A glutamate set among alanines and leucines marks the middle of the binding site on this target, a DUF4164 family protein from Lichenibacterium. The site is helical, with hydrophobic stretches bordered by charged side chains, and a 63-residue minibinder lays two helices against it.

Target sequence: MQPRTADRAARDAESLVAVIDAQRAEQRNAESLLSRLWEARDALRARGSEEARTRLEGLDRDIAAVAARVKQALKLQGELTMQLGQGRSDRGVSAG

Starting binder: MSDELWDRYEASIKDNIEFLEDMAARLEASGPDVDPEIVEIVRDIARFQREYYAEFKRRRAAA

Here is the predicted structure of the unmutated complex.
Amino acid sequence: MQPRTADRAARDAESLVAVIDAQRAEQRNAESLLSRLWEARDALRARGSEEARTRLEGLDRDIAAVAARVKQALKLQGELTMQLGQGRSDRGVSAG
Amino acid sequence: MSDELWDRYEASIKDNIEFLEDMAARLEASGPDVDPEIVEIVRDIARFQREYYAEFKRRRAAA
């Protein structure tokens, strides 16, 4: 086990934590945006006009796209978290 | 950290910024039926992502 390998693992862990934190922030921002888009959709539905119906189609596409990006962020966050856990476990286990 | 994960995360950030900026432009062009505050929120999120992307690039270049 080389000292450079341990140093690299430590730098990788710090980078993973930073990326995970950024992904959590992105997820929270996207979920807040979804909430506001749902409110806008409700307001358009309440009008009931044919013009509102056309705009609802575009808004529904945007809602679906934002939701898909939240799902993608969660998937990437999970992969990074798993990699972080493996790196930490390797360092902790070597002491036992 | 694998170059593949770095690449996937970078691509995800860039794609998200492009989507948000395009969405804000489309909502603004749709006129007053969409609350202008929503356009501002979308642009604020895009700005936050751009600031983080600059930090991400600095961190990756230093690695």

The central glutamate is target E26. All structures and binding effects described here come from computational prediction, not from experiment. Each round applies one or more substitutions to the incumbent, the best design so far.

## Round 1: R8->H

Binder R8, in the first helix, forms a salt bridge with target E79. With histidine there, the design is a far poorer predicted binder and is discarded. The variant cannot be placed reliably on the target, so its contacts cannot show whether the bridge has anything to do with the drop.

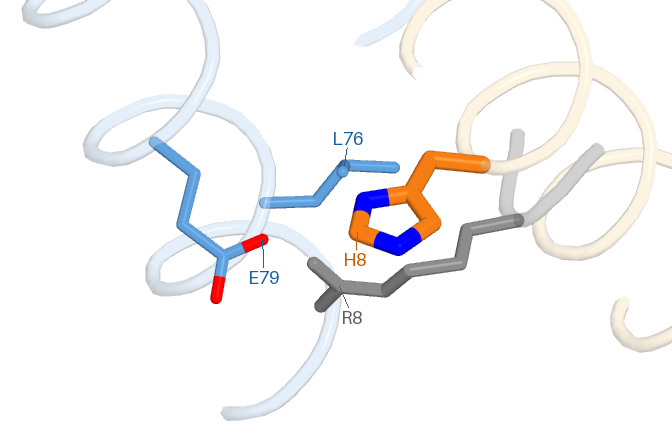
R8->H beside target L76 and E79, with the old side chain gray, the new one orange and target residues blue. Throughout, dashed lines are the polar contacts of just the one model drawn; some don't hold up in repeat predictions, and the text doesn't count them.

## Round 2: W6->S, F19->D, I38->F

Binder W6 rests on target S15 and V19, F19 on target A65, V66 and R69, and I38 on target R36. Replacing all three is predicted to impair binding severely, and the starting design stays. No dependable binding geometry emerges. Stripping aromatic surface or crowding position 38 could be responsible, but the effects cannot be separated.

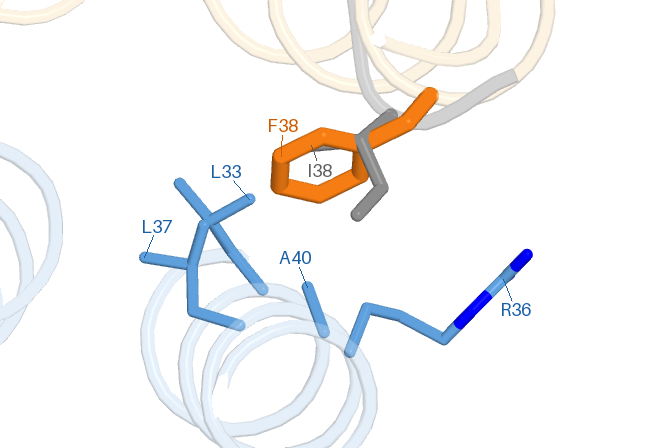
I38->F near target L33, R36, L37 and A40, with the variant superimposed on the earlier pose.

## Round 3: Y52->I

In the second helix, binder Y52 hydrogen-bonds to the backbone of target A18 and lies against A22. Isoleucine leaves predicted binding about the same and is not adopted. It keeps the A22 contact, which suggests that the backbone bond is dispensable.

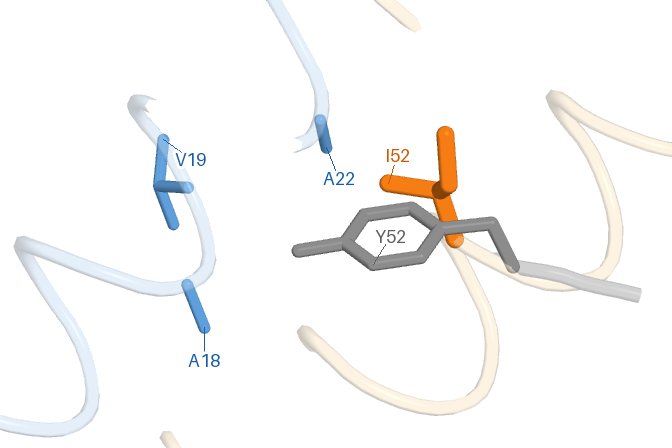
Y52->I beside target A18, V19 and A22.

## Round 4: S12->H

Binder S12, in the first helix, makes no lasting contact with the target. The substitution is predicted to improve binding, and H12 enters the incumbent. Histidine hydrogen-bonds to target E26 and touches L76, probably because it spans a gap too wide for serine while still offering a polar group.

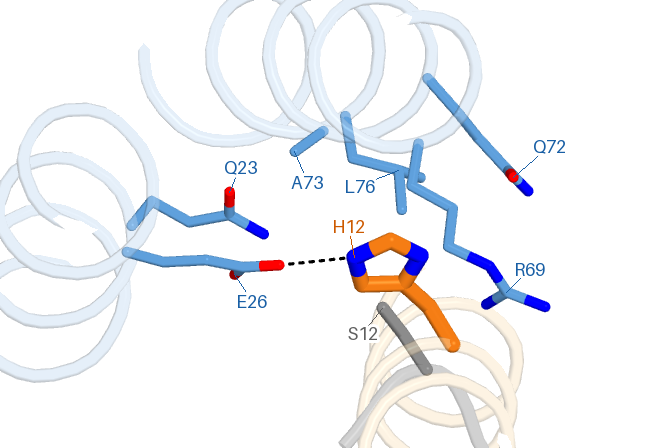
S12->H among target Q23, E26, Q72 and L76.

## Round 5: H12->Y

Tyrosine replaces the binder histidine that links target E26 and L76. Predicted binding hardly moves, so H12 remains. Tyrosine also hydrogen-bonds to E26 and leans on target Q72, suggesting that another polar ring can do the same job.

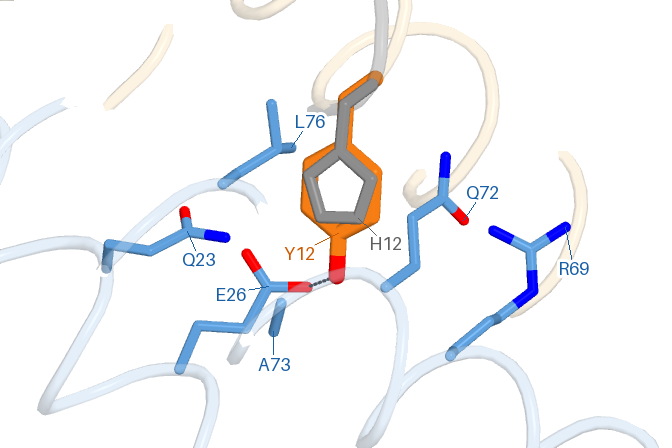
H12->Y among target Q23, E26, Q72 and L76.

## Round 6: I38->Y

Binder I38, early in the second helix, sits loosely among target L33, R36, L37 and A40. Tyrosine is predicted to diminish binding greatly, and isoleucine is retained. The new ring contacts target A40. It may be too bulky for the helices to seat properly, although the contacts alone do not explain so large a loss.

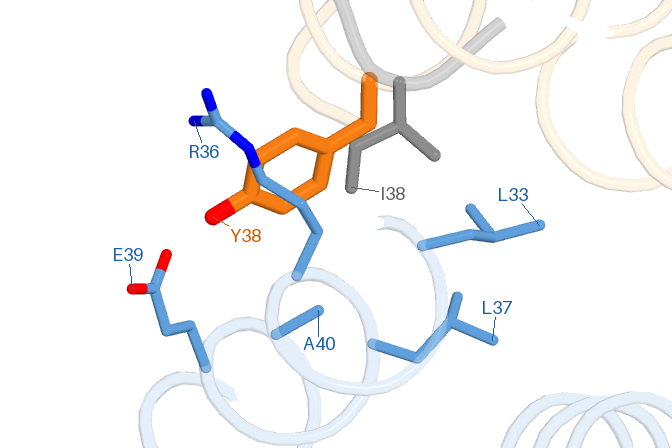
I38->Y near target L33, R36, L37 and A40.

## Round 7: L27->Y

Late in the first helix, binder L27 only grazes target D62. The tyrosine variant is a better predicted binder and becomes the incumbent. Y27 lies against D62 and hydrogen-bonds to it. The gain plausibly comes from offering the carboxylate a donor, which leucine lacks.

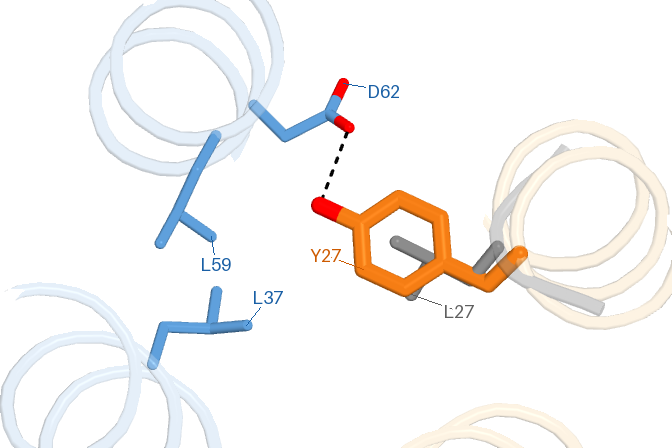
L27->Y beside target L37, L59 and D62.

## Round 8: H12->F

Binder H12 now hydrogen-bonds to target E26 and touches A73 and L76. Phenylalanine is predicted to impair binding and is rejected. Its ring meets target R69, Q72, A73 and L76 but forms no hydrogen bond. Packing alone apparently cannot replace a polar interaction in this partly charged patch.

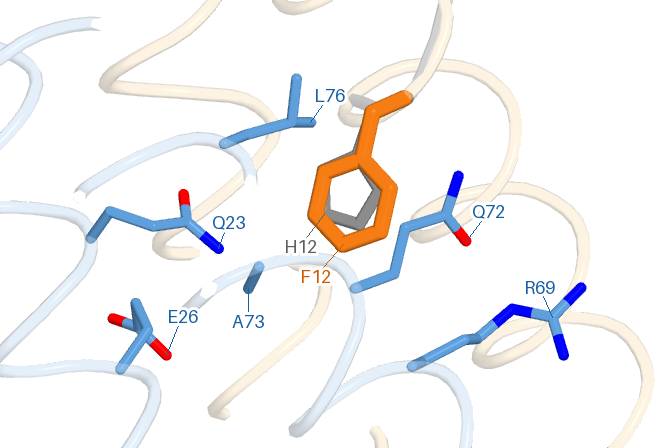
H12->F among target E26, R69, Q72, A73 and L76.

## Round 9: M23->L

From the first helix, binder M23 reaches target L37 and D62. Leucine makes a poorer predicted binder, so methionine stays. L23 keeps D62 but loses L37, probably because a shorter, branched side chain cannot extend to both.

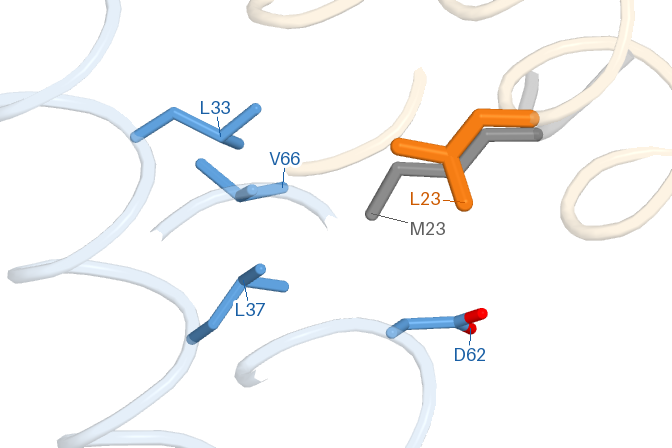
M23->L near target L33, L37, D62 and V66.

## Round 10: L20->Y

Binder L20, midway along the first helix, just brushes target L33. Tyrosine is predicted to boost binding and is carried forward. It settles against target V66, while binder N16 gains a hydrogen bond to target R69 and contacts near the binder's N-terminus rearrange. The larger ring may fill spare room, though these other shifts could contribute.

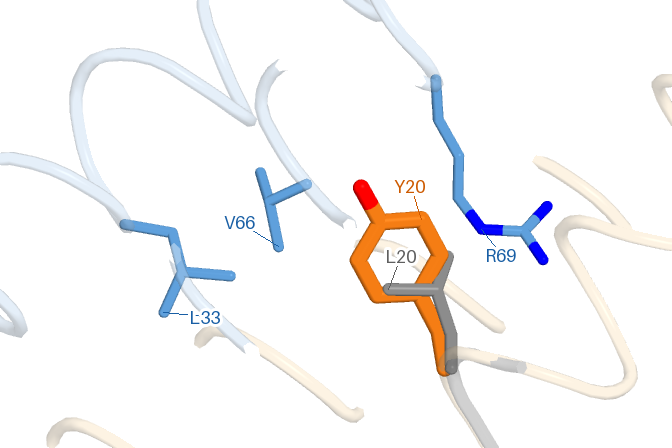
L20->Y beside target L33, V66 and R69.

## Round 11: S30->E

At the end of the first helix, binder S30 has marginal contact with target R55. Glutamate makes no clear difference to predicted binding, and the incumbent stands. E30 also merely skims R55, so the opposite charges seem not to pair.

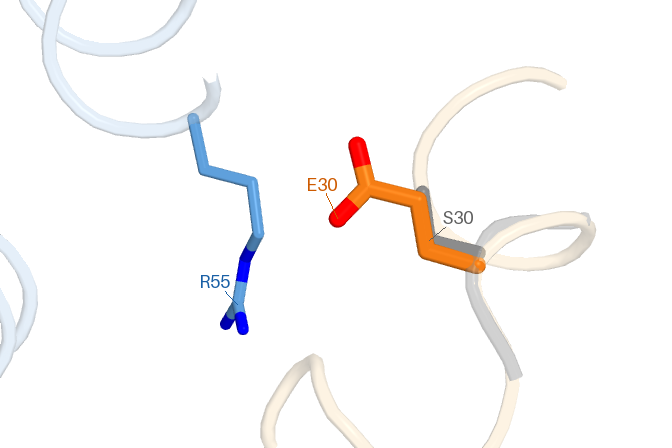
S30->E near target R55.

## Round 12: V34->E

Binder V34, in the loop between the helices, lightly touches target R55. The variant is predicted to bind about as well and is set aside. E34 forms a salt bridge with target R47 and contacts A40 and L44. The cost of desolvating the charges or ordering the loop may offset these gains.

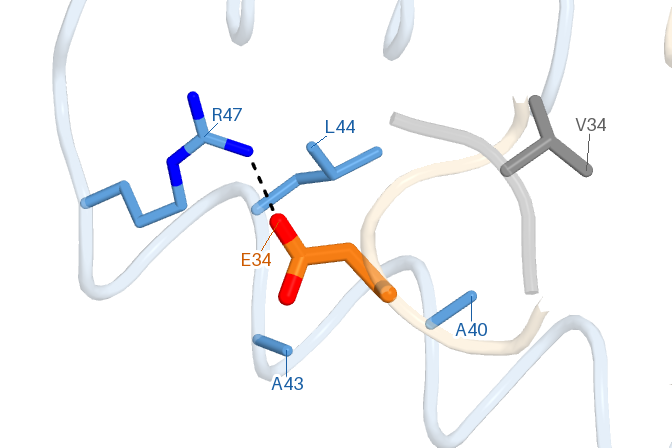
V34->E near target A40, L44 and R47, with the old binder superimposed on the new pose.

## Round 13: D3->P, Y9->L, Y20->L

Binder D3 has no stable target partner, Y9 lies on target V19, L76 and L80, and Y20 on target V66. Together the substitutions leave predicted binding essentially level, and none is kept. P3 stays off the interface, L9 holds the old contacts and adds target Q23, and L20 loses V66. A gain elsewhere may mask the reversal of round 10, but no effect is isolated.

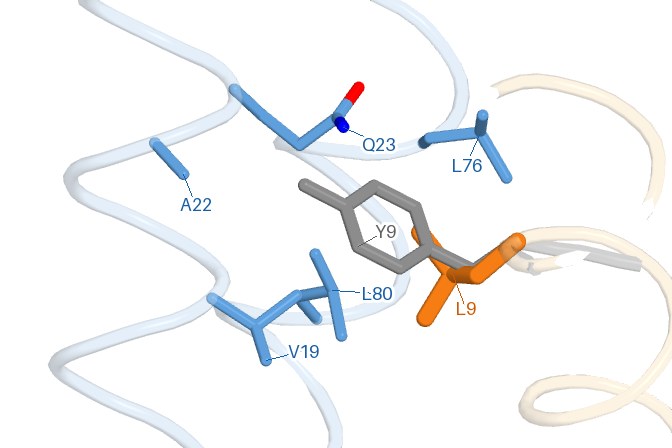
Y9->L among target V19, Q23, L76 and L80.

## Round 14: Y9->M, S30->E, Q49->E

Binder Y9 still lies on target V19, L76 and L80, while S30 and Q49 only graze target R55 and E26, respectively. The combination is predicted to improve binding, and all three join the incumbent. M9 fits against target Q23, L76 and L80, and binder H12 gains a hydrogen bond to Q23. E30 has no persistent partner, and E49 presses against target E26 despite their like charges. Flexible methionine may let the neighboring residues settle, but its contribution cannot be separated from the others, and S30->E was neutral alone.

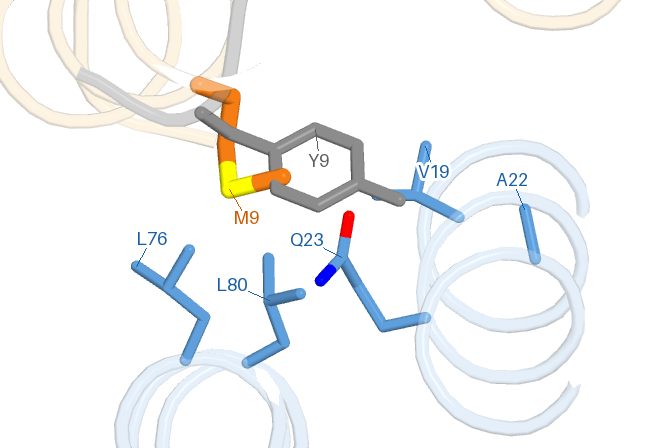
Y9->M among target V19, Q23, L76 and L80.

## Round 15: S2->T, H12->Q, I41->V

Binder S2 brushes target Q83, H12 hydrogen-bonds to target Q23 and E26, and I41 rests on target L33 and R36. Predicted binding is about unchanged, and the incumbent holds. T2 and V41 preserve their predecessors' contacts. Q12 loses E26 but keeps the bond to Q23 and the packing against target Q72 and L76, suggesting that the polar partner need not be E26.

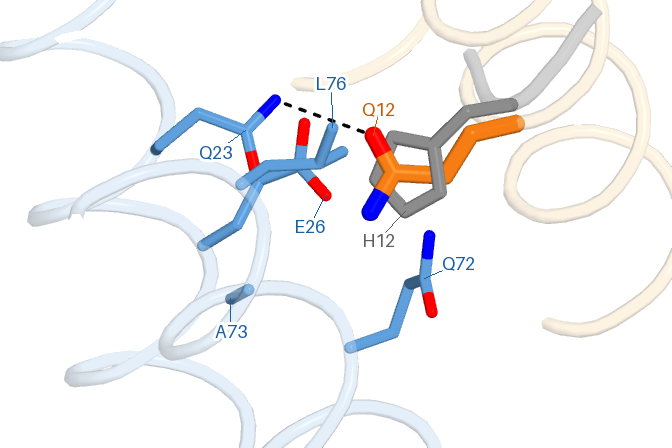
H12->Q among target Q23, E26, Q72 and L76.

## Round 16: L5->M, R8->N, R59->K

Binder L5 touches target L80 and Q83, R8 pairs with target E79 near the like-charged K75, and R59 hydrogen-bonds to target S15 and contacts A18. The variant is a comparable predicted binder and is not adopted. M5 keeps L80, N8 leaves the interface, and K59 only skims A18. Both arginines therefore seem dispensable in this setting, so a lost salt bridge is unlikely to explain round 1 by itself.

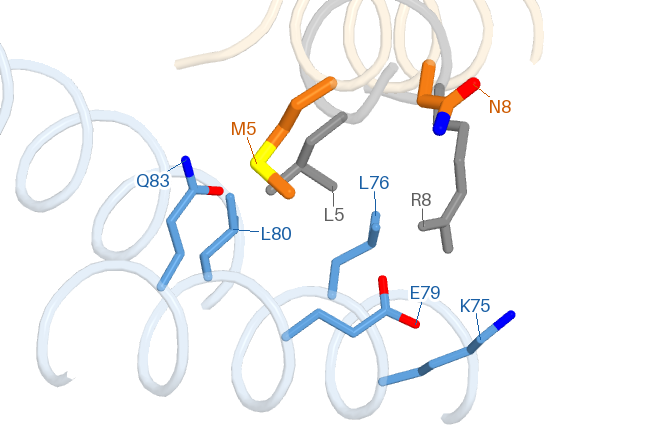
L5->M and R8->N near target K75, E79, L80 and Q83.

## The final design and what the target favors

The best design comes from round 14 and is a far better predicted binder than the start. It carries Y9->M, S12->H, L20->Y, L27->Y, S30->E and Q49->E, and its interface is modelled with confidence.

Final binder: MSDELWDRMEAHIKDNIEFYEDMAARYEAEGPDVDPEIVEIVRDIARFEREYYAEFKRRRAAA

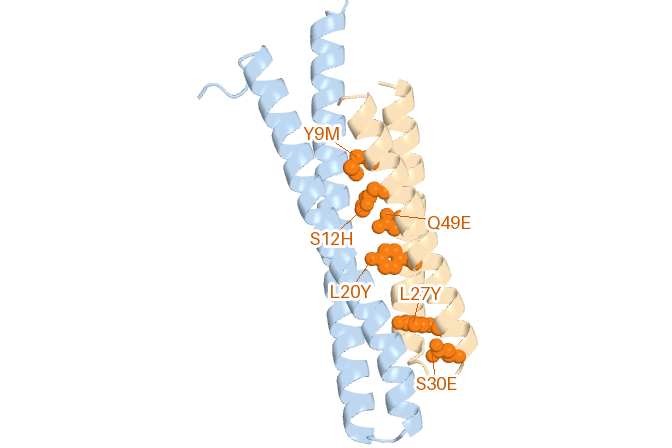
The final complex, with the target pale blue, the binder pale orange and side chains that differ from the start as orange spheres.

The predictions favor a hydrophobic face along the binder's first helix. L5 and M9 meet target L80, while F19, Y20 and M23 cover the region of target L33, L37 and V66. As single substitutions show, tyrosine at 20 and methionine at 23 are each preferred to leucine. On the second helix, aliphatic residues at 38, 41, 42 and 45 line target L33 and R36, and aromatic F48, Y52 and F56 follow the target from V19 to E26, though position 52 tolerates isoleucine.

Where the target is polar, the predictions favor side chains that both pack and hydrogen-bond: histidine or a similarly long polar residue at binder position 12, facing target Q23 and E26, and tyrosine at 27, facing target D62. An extra salt bridge from the loop brings no evident gain. The predictions disfavor phenylalanine at 12, a bulky aromatic at 38 and, for unexplained reasons, histidine at 8.